# Interface substitutions in a nanobody directed at ribosomal protein bS20

A hydrophobic methionine, set in a helix among charged and polar neighbours, distinguished the site on the target, small ribosomal subunit protein bS20 from Pseudomonadota. The binder was a 117-residue nanobody, numbered sequentially rather than by an antibody scheme. All structures and binding effects were computed, and experiments might show otherwise.

Target sequence: MANTKSAKKAHRASEVKNTVNTARKNRIRSYAKKVDQAIKEGNEVKAREAFKALEPELMRGVTKKVFKLNTASRKLQRLSASIRKLKVAKK

Starting nanobody: QWQLVESGGGLVQAGGSLRLSCTASGFTLRTFITGWYRQTAGNEREWVAFISISGNTSYADSVKGRFTISRDNAKNTVYLQMNSLKPEDTAVYYCAALSAKYRRLSWGQGTPVTVSS

In silico complex, binder last:
């Protein structure tokens, strides 16, 4: 009774979902690192291009509940502020 | 009170077109990341399209070339133009808006779209 096909199917689905969520987190971290690297280089254009790629991934992560809203918000605010500092510094 | 209201859904023949609207009240969409999602019964909401604060767009593979997201800041509205509709596009369509500044994710109530074969 306790070992039903339904229970085993639910367990396998949970494992697949965890793998997809981990891949999504890793992709987001990779884009965030690209933004950080461009900021270190002082390259505003490269930083903004990488940030444009990061935004949709972070929003999808929040809506799929892979990231908590506050976590995504802190990343977006920090990176956006750092990019704005590049613009001001180039004056 | 912050609200998103979708409209423009309905019944349409396969191959037809619809334009969905998502209008915000209580806040300004210009400073939000906005997207469209859709949901069929018994399934999770599926991402469809995204428009960033700067206007950069992206689409799910299943709708590329057929759907276009746009934003009219003067009307505080985001649109989804849906062309070449297929029965597989039948779903309830939701808009969502995310603000990092206000740490808020808002959803609309949904607008149903039915594409008949």
């Amino acid at each position: 009774m306790a070992n039903t096909k339904s229970a085993k199917k639910a367990h396998r689905a949970s494992e697949v979902k965890n793998t997809v969520n981990t891949a999504r987190k890793n992709r987001i971290r990779s884009y965030a690192k690209k933004v950080d690297q461009a900021i270190k280089e002082g390259n505003e254009v490269k930083a903004r291009e990488a940030f444009k790629a990061l935004e949709p991934e972070l929003m999808r992560g929040v809506t799929k509940k892979v990231f908590k809203l506050n976590t995504a918000s802190r990343k977006l605010q920090r990176l956006s502020a750092s990019i704005r500092k590049l613009k001001v510094a180039k004056k | 009170q912050w609200q998103l209201v979708e409209s423009g859904g309905g019944l349409v023949q396969a191959g037809g077109s619809l334009r969905l609207s998502c209008t915000a009240s209580g806040f300004t969409l210009r400073t939000f990341i906005t997207g469209w999602y859709r949901q069929t019964a018994g399934n999770e909401r599926e991402w469809v399209a995204f428009i960033s604060i700067s206007g950069n767009t992206s689409y799910a593979d299943s709708v590329k070339g057929r759907f276009t997201i746009s934003r009219d800041n003067a009307k505080n509205t985001v649109y989804l133009q849906m062309n070449s509709l297929k029965p597989e596009d039948t779903a309830v369509y939701y808009c969502a808006a995310l603000s990092a500044k206000y740490r808020r994710l808002s959803w609309g109530q949904g607008t149903p779209v039915t594409v008949s074969s």

Each mutant was built on and compared with the reference, the best design so far, initially the starting nanobody.

## 1. Asn56Ser + Arg103Tyr

With Asn56Ser + Arg103Tyr in place, the binder was predicted to underperform the reference. The mutations shortened a polar CDR2 side chain and replaced a CDR3 charge with an aromatic ring. Neither design could be placed reliably on the target, so contacts offered no explanation.

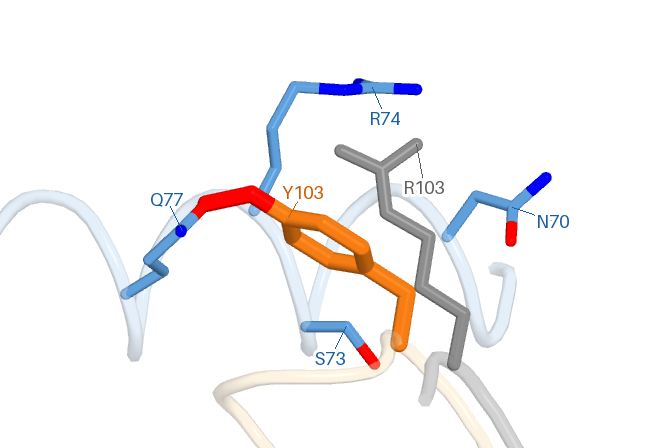
Arg103Tyr near target Asn70, Ser73, Arg74 and Gln77, with the old side chain gray, the new one orange and target residues blue. Dashes in these pictures mark polar contacts in a single prediction; the text follows the consensus of the predictions, so the two can differ.

## 2. Thr34Val + Arg103Asp

When Thr34Val + Arg103Asp was introduced, modelled binding weakened. CDR1 lost a hydroxyl with little change in size, while the charge at CDR3 position 103 was reversed. The binding geometry remained unresolved, and both mutations were dropped.

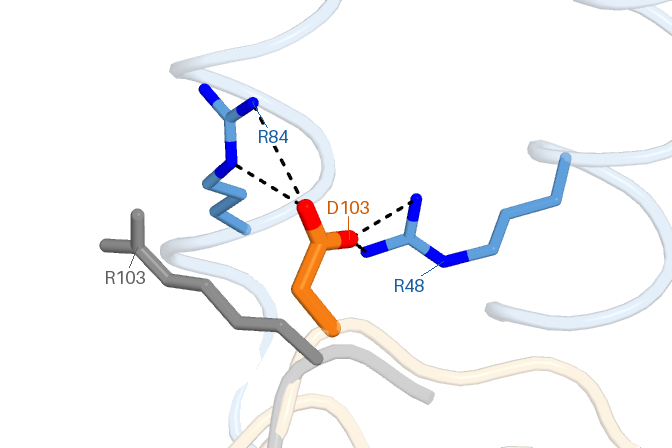
Arg103Asp with target Arg48 and Arg84, the old binder superimposed on the new pose.

## 3. Ile33Phe + Ser58Ala + Arg103Asp

The Ile33Phe + Ser58Ala + Arg103Asp mutant probably bound worse, according to the prediction. Here the charge reversal accompanied a new ring in CDR1 and the loss of a CDR2 hydroxyl. No dependable contacts were available to interpret.

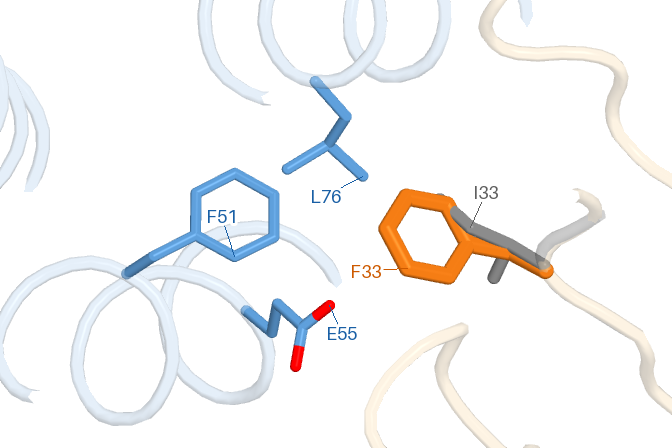
Ile33Phe with target Phe51, Glu55 and Leu76, the old binder superimposed on the new pose.

## 4. Asn56Val + Leu105Phe

Asn56Val + Leu105Phe was expected to leave the nanobody less able to bind. A hydrophobic residue in CDR2 and a larger one in CDR3 did not settle its orientation, and the starting design remained the reference.

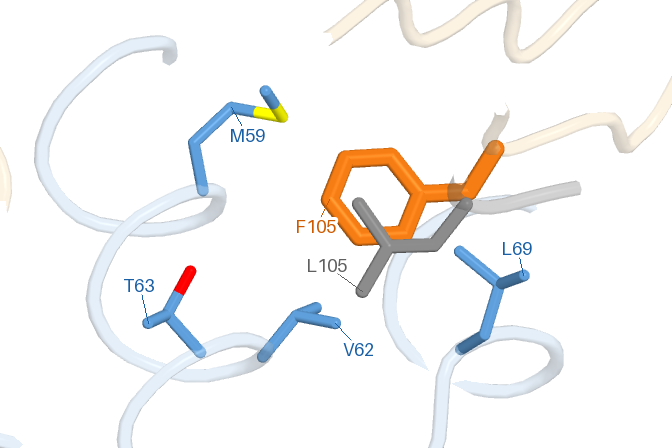
Leu105Phe near target Met59, Val62, Thr63 and Leu69.

## 5. Thr34Ala + Phe50Val

Assessed against the target, Thr34Ala + Phe50Val gave a predicted gain in affinity and became the reference. A credible complex emerged, in which CDR2 Val50 rested against target Pro56 and Met59, while CDR1 Ala34 grazed that methionine. Both nonpolar side chains plausibly suited this patch, although their contributions could not be separated.

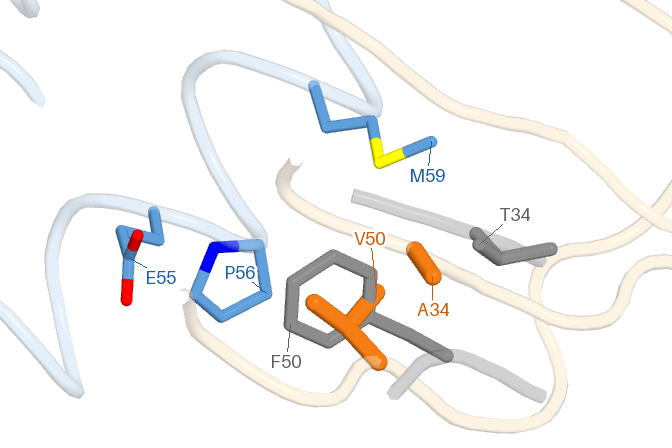
Thr34Ala + Phe50Val near target Glu55, Pro56 and Met59.

## 6. Ile33Leu + Ser52His + Lys101Leu

Carrying Ile33Leu + Ser52His + Lys101Leu, the binder fell far below the reference in predicted binding. Its Ile33 had lain against target Glu55, which Ser52 brushed, and its Lys101 had just reached target Gln77. The mutant lacked a reliable placement, perhaps because altered branching and added bulk fitted poorly around the glutamate.

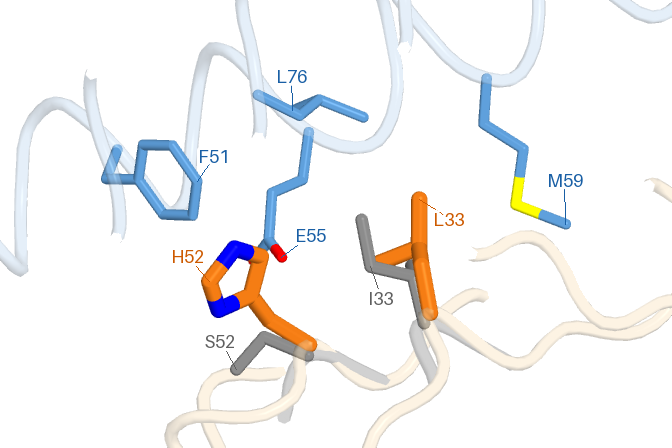
Ile33Leu + Ser52His overlaid on the earlier pose, with target Phe51, Glu55, Met59 and Leu76.

## 7. Val50Gln + Ala96Trp + Arg103Ser

Introducing Val50Gln + Ala96Trp + Arg103Ser greatly weakened computed binding and left the complex uncertain. Binder Val50 and, marginally, Ala96 had met target Met59, where a polar amide or bulky indole may have been unsuitable. Binder Arg103 had contacted target Ser73 close to the like charge of Arg74, but any relief of that repulsion was outweighed.

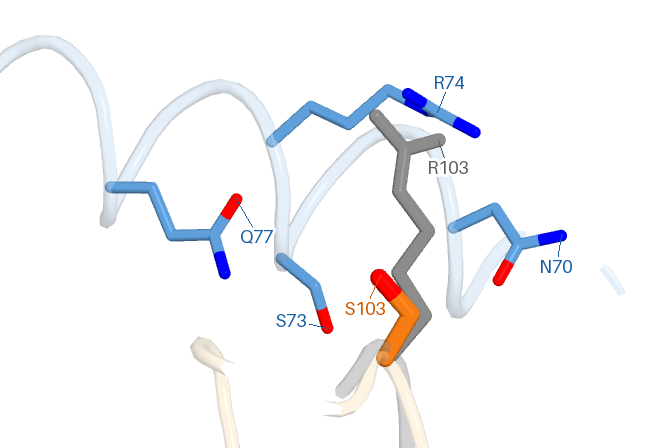
Arg103Ser near target Asn70, Ser73, Arg74 and Gln77.

## 8. Gly35Tyr + Ser52Arg

The Gly35Tyr + Ser52Arg mutant was predicted to bind far worse. The two small binder residues had lightly touched target Met59 and Glu55, respectively. Although arginine could in principle pair with glutamate, no convincing complex formed, possibly for lack of room.

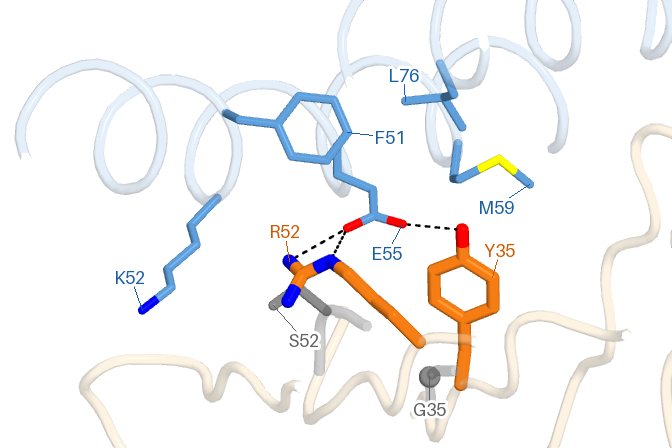
Gly35Tyr + Ser52Arg near target Phe51, Lys52, Glu55, Met59 and Leu76.

## 9. Val50Met + Ser52Lys

Modelling suggested that Val50Met + Ser52Lys left the nanobody much less able to bind. The valine's packing against target Pro56 and Met59 gave way to an undefined interface. Retaining hydrophobicity there while offering a positive charge near target Glu55 was apparently insufficient.

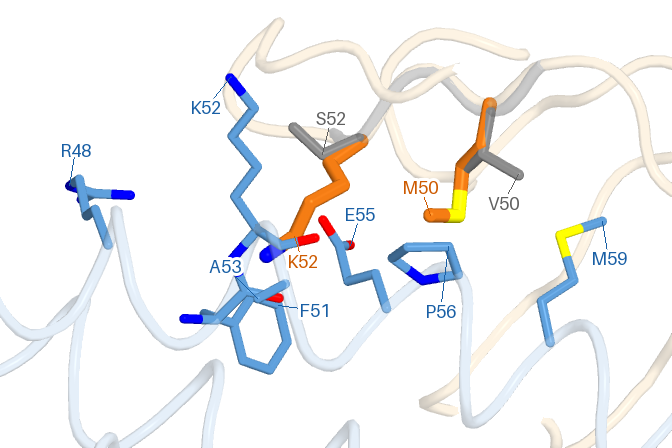
Val50Met + Ser52Lys overlaid on the earlier pose, with target residues including Lys52, Glu55, Pro56 and Met59.

## 10. Ala97Tyr + Ser99Gly

For Ala97Tyr + Ser99Gly, the computed result was a large loss in affinity. These CDR3 positions had only skimmed target Met59 and Ser73, respectively, so lost contacts explained little. Crowding by tyrosine or added flexibility from glycine might have accounted for the mutant's uncertain placement.

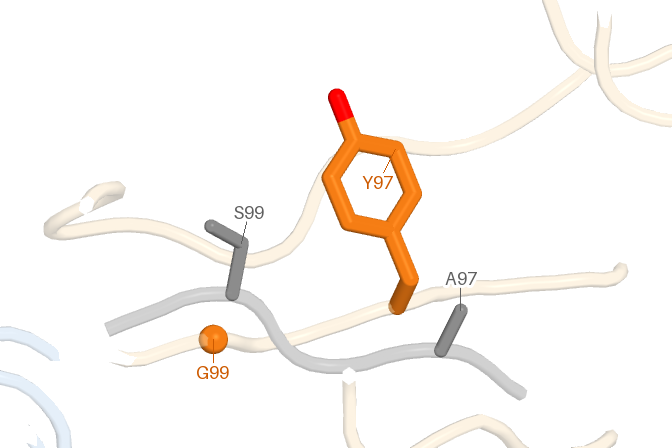
Ala97Tyr + Ser99Gly, with no target residue close enough to be drawn.

## 11. Gly35Ser + Ala100Val

With Gly35Ser + Ala100Val in place, the binder was predicted to trail the reference by a wide margin. Its Ala100 had nestled against target Ser73, Leu76 and Gln77, and its Gly35 had grazed target Met59. These modest enlargements left no dependable pose, suggesting a tight fit at one or both positions.

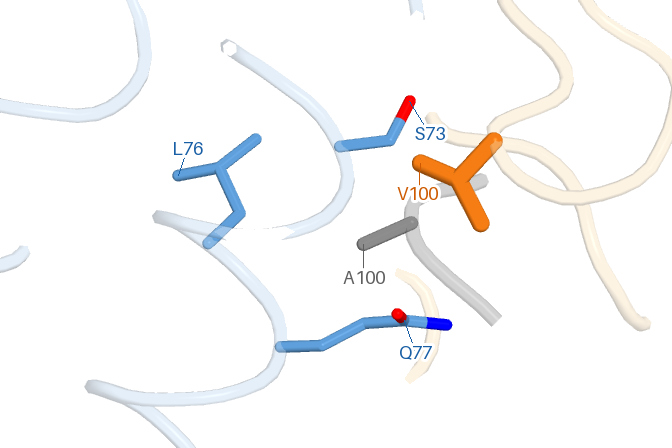
Ala100Val near target Ser73, Leu76 and Gln77.

## 12. Ile33Phe + Arg103Asp

Once Ile33Phe + Arg103Asp was introduced, predicted binding weakened sharply. The original residues had contacted target Glu55 and Ser73, respectively, whereas the replacements could not be located with confidence. Aspartate might have complemented target Arg74, so simple charge pairing did not explain the result.

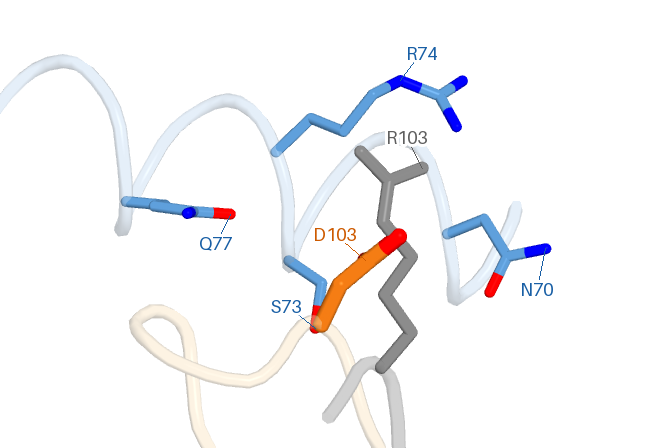
Arg103Asp near target Asn70, Ser73, Arg74 and Gln77.

## 13. Ala34Val + Val50Ile

The Ala34Val + Val50Ile mutant probably bound better, as modelled, and replaced mutant 5 as the reference. Binder Val34 retained a marginal contact with target Met59. Binder Ile50 kept the packing against target Pro56 and Met59 and also reached Arg60, suggesting that a little more hydrocarbon covered the patch better, though either mutation could have contributed.

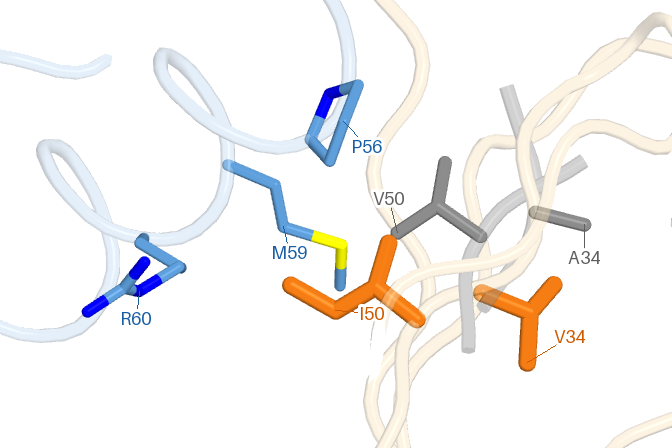
Ala34Val + Val50Ile near target Pro56, Met59 and Arg60.

## 14. Ile50Tyr + Ile53His + Ala100Asn

Ile50Tyr + Ile53His + Ala100Asn was expected to leave the nanobody far less able to bind. Previously, its Ile50 had covered target Pro56, Met59 and Arg60, its Ile53 had brushed Glu55, and its Ala100 had adjoined Ser73 and Leu76. The interface became uncertain, perhaps because polar groups were costly to bury where nonpolar ones had sat.

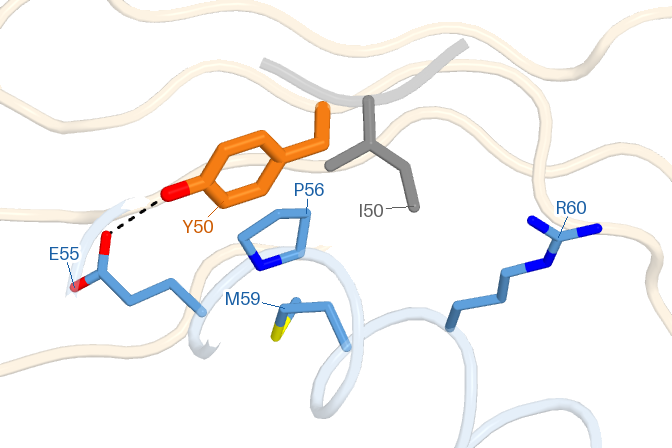
Ile50Tyr near target Glu55, Pro56, Met59 and Arg60.

## 15. Ile33Tyr + Ile50Phe + Arg103Gln

Evaluated against the target, Ile33Tyr + Ile50Phe + Arg103Gln yielded a large predicted gain in affinity and became the reference. Binder Ile33 had packed against target Glu55 and Met59; the tyrosine instead lay against Glu55 and Leu76 and hydrogen-bonded to the glutamate. Binder Phe50, the starting residue restored, kept target Pro56 and Met59 while exchanging Arg60 for Glu55. Binder Gln103 preserved the contact with target Ser73 without placing a positive charge beside Arg74.

The hydrogen bond, aromatic packing and reduced repulsion were all plausible causes, but none was isolated. The return of phenylalanine also cautioned against reading mutant 5 as evidence that position 50 had to be small.

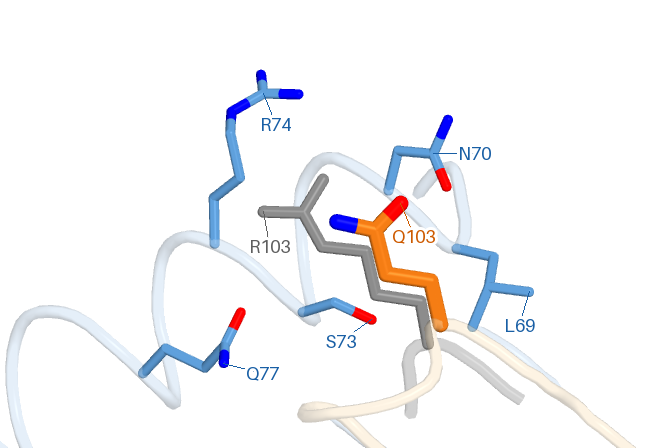
Arg103Gln near target Leu69, Asn70, Ser73, Arg74 and Gln77.

## 16. Ser52Asp + Leu98Asp

With Ser52Asp + Leu98Asp, the binder greatly underperformed the reference in the prediction and had no well-defined orientation. Its Leu98 had engaged target Met59, Val62 and Leu69, a hydrophobic cluster likely to disfavor a carboxylate. Aspartate at binder position 52 may also have repelled target Glu55, which the serine had lightly touched.

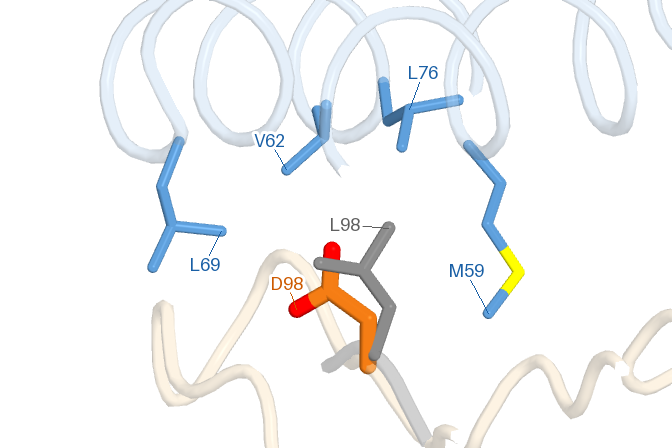
Leu98Asp overlaid on the earlier pose, with target Met59, Val62, Leu69 and Leu76.

## 17. Tyr33Phe + Gln103Asp + Leu105Glu

When Tyr33Phe + Gln103Asp + Leu105Glu was introduced, computed binding fell steeply and the pose became unreliable. Phenylalanine lacked the hydroxyl for hydrogen bonding to target Glu55, while acids replaced the residues resting on target Ser73 and Thr63. Either the lost bond or the cost of burying charge could have been responsible.

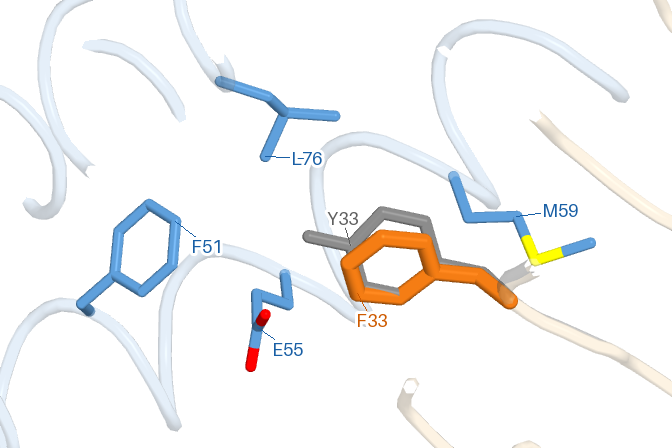
Tyr33Phe overlaid on the earlier pose, with target Phe51, Glu55, Met59 and Leu76.

## The best design and the preferences of the site

Mutant 15 ranked best overall, far above the start in predicted binding, with a moderately confident interface. Its net changes were Ile33Tyr + Thr34Val + Arg103Gln.

Final nanobody: QWQLVESGGGLVQAGGSLRLSCTASGFTLRTFYVGWYRQTAGNEREWVAFISISGNTSYADSVKGRFTISRDNAKNTVYLQMNSLKPEDTAVYYCAALSAKYQRLSWGQGTPVTVSS

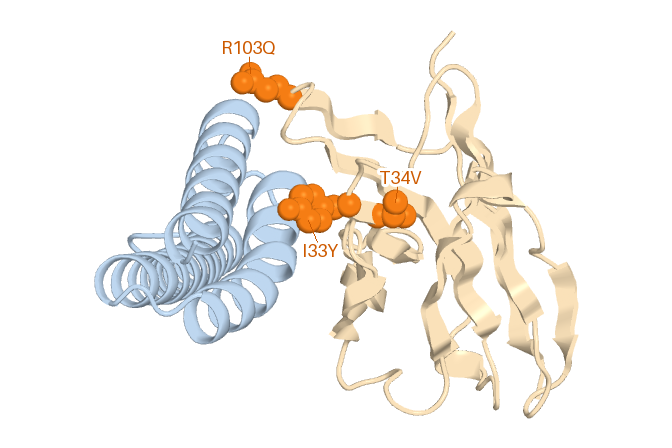
The final complex, with the target pale blue, the binder pale orange and side chains differing from the start as orange spheres.

Unmutated framework residues supplied part of the modelled interface. Binder Tyr37 hydrogen-bonded to target Thr63, which binder Trp107 also contacted. Binder Glu44 formed salt bridges with target Lys17 and Lys64, binder Arg45 made a backbone hydrogen bond to the latter, and binder Trp47 lay against target Arg60. In CDR2, Asn56 and Ser58 met target Lys52 and Pro56, respectively.

The predictions favored a hydrophobic centre, with binder Phe50 over target Pro56 and Met59, Leu98 against target Met59, Val62 and Leu69, and Leu105 beside target Thr63. Around it, they favored a hydrogen-bonding tyrosine at binder position 33 facing target Glu55, a compact nonpolar residue at 34, alanine at 100 against target Ser73 and Leu76, and neutral glutamine at 103 near target Arg74. They disfavored designs with larger residues at binder positions 35, 52, 96, 97 or 100, with glutamine, methionine or tyrosine at 50, or with acids at 98, 103 or 105. Because every mutant combined mutations, these preferences applied most firmly to the combinations tested.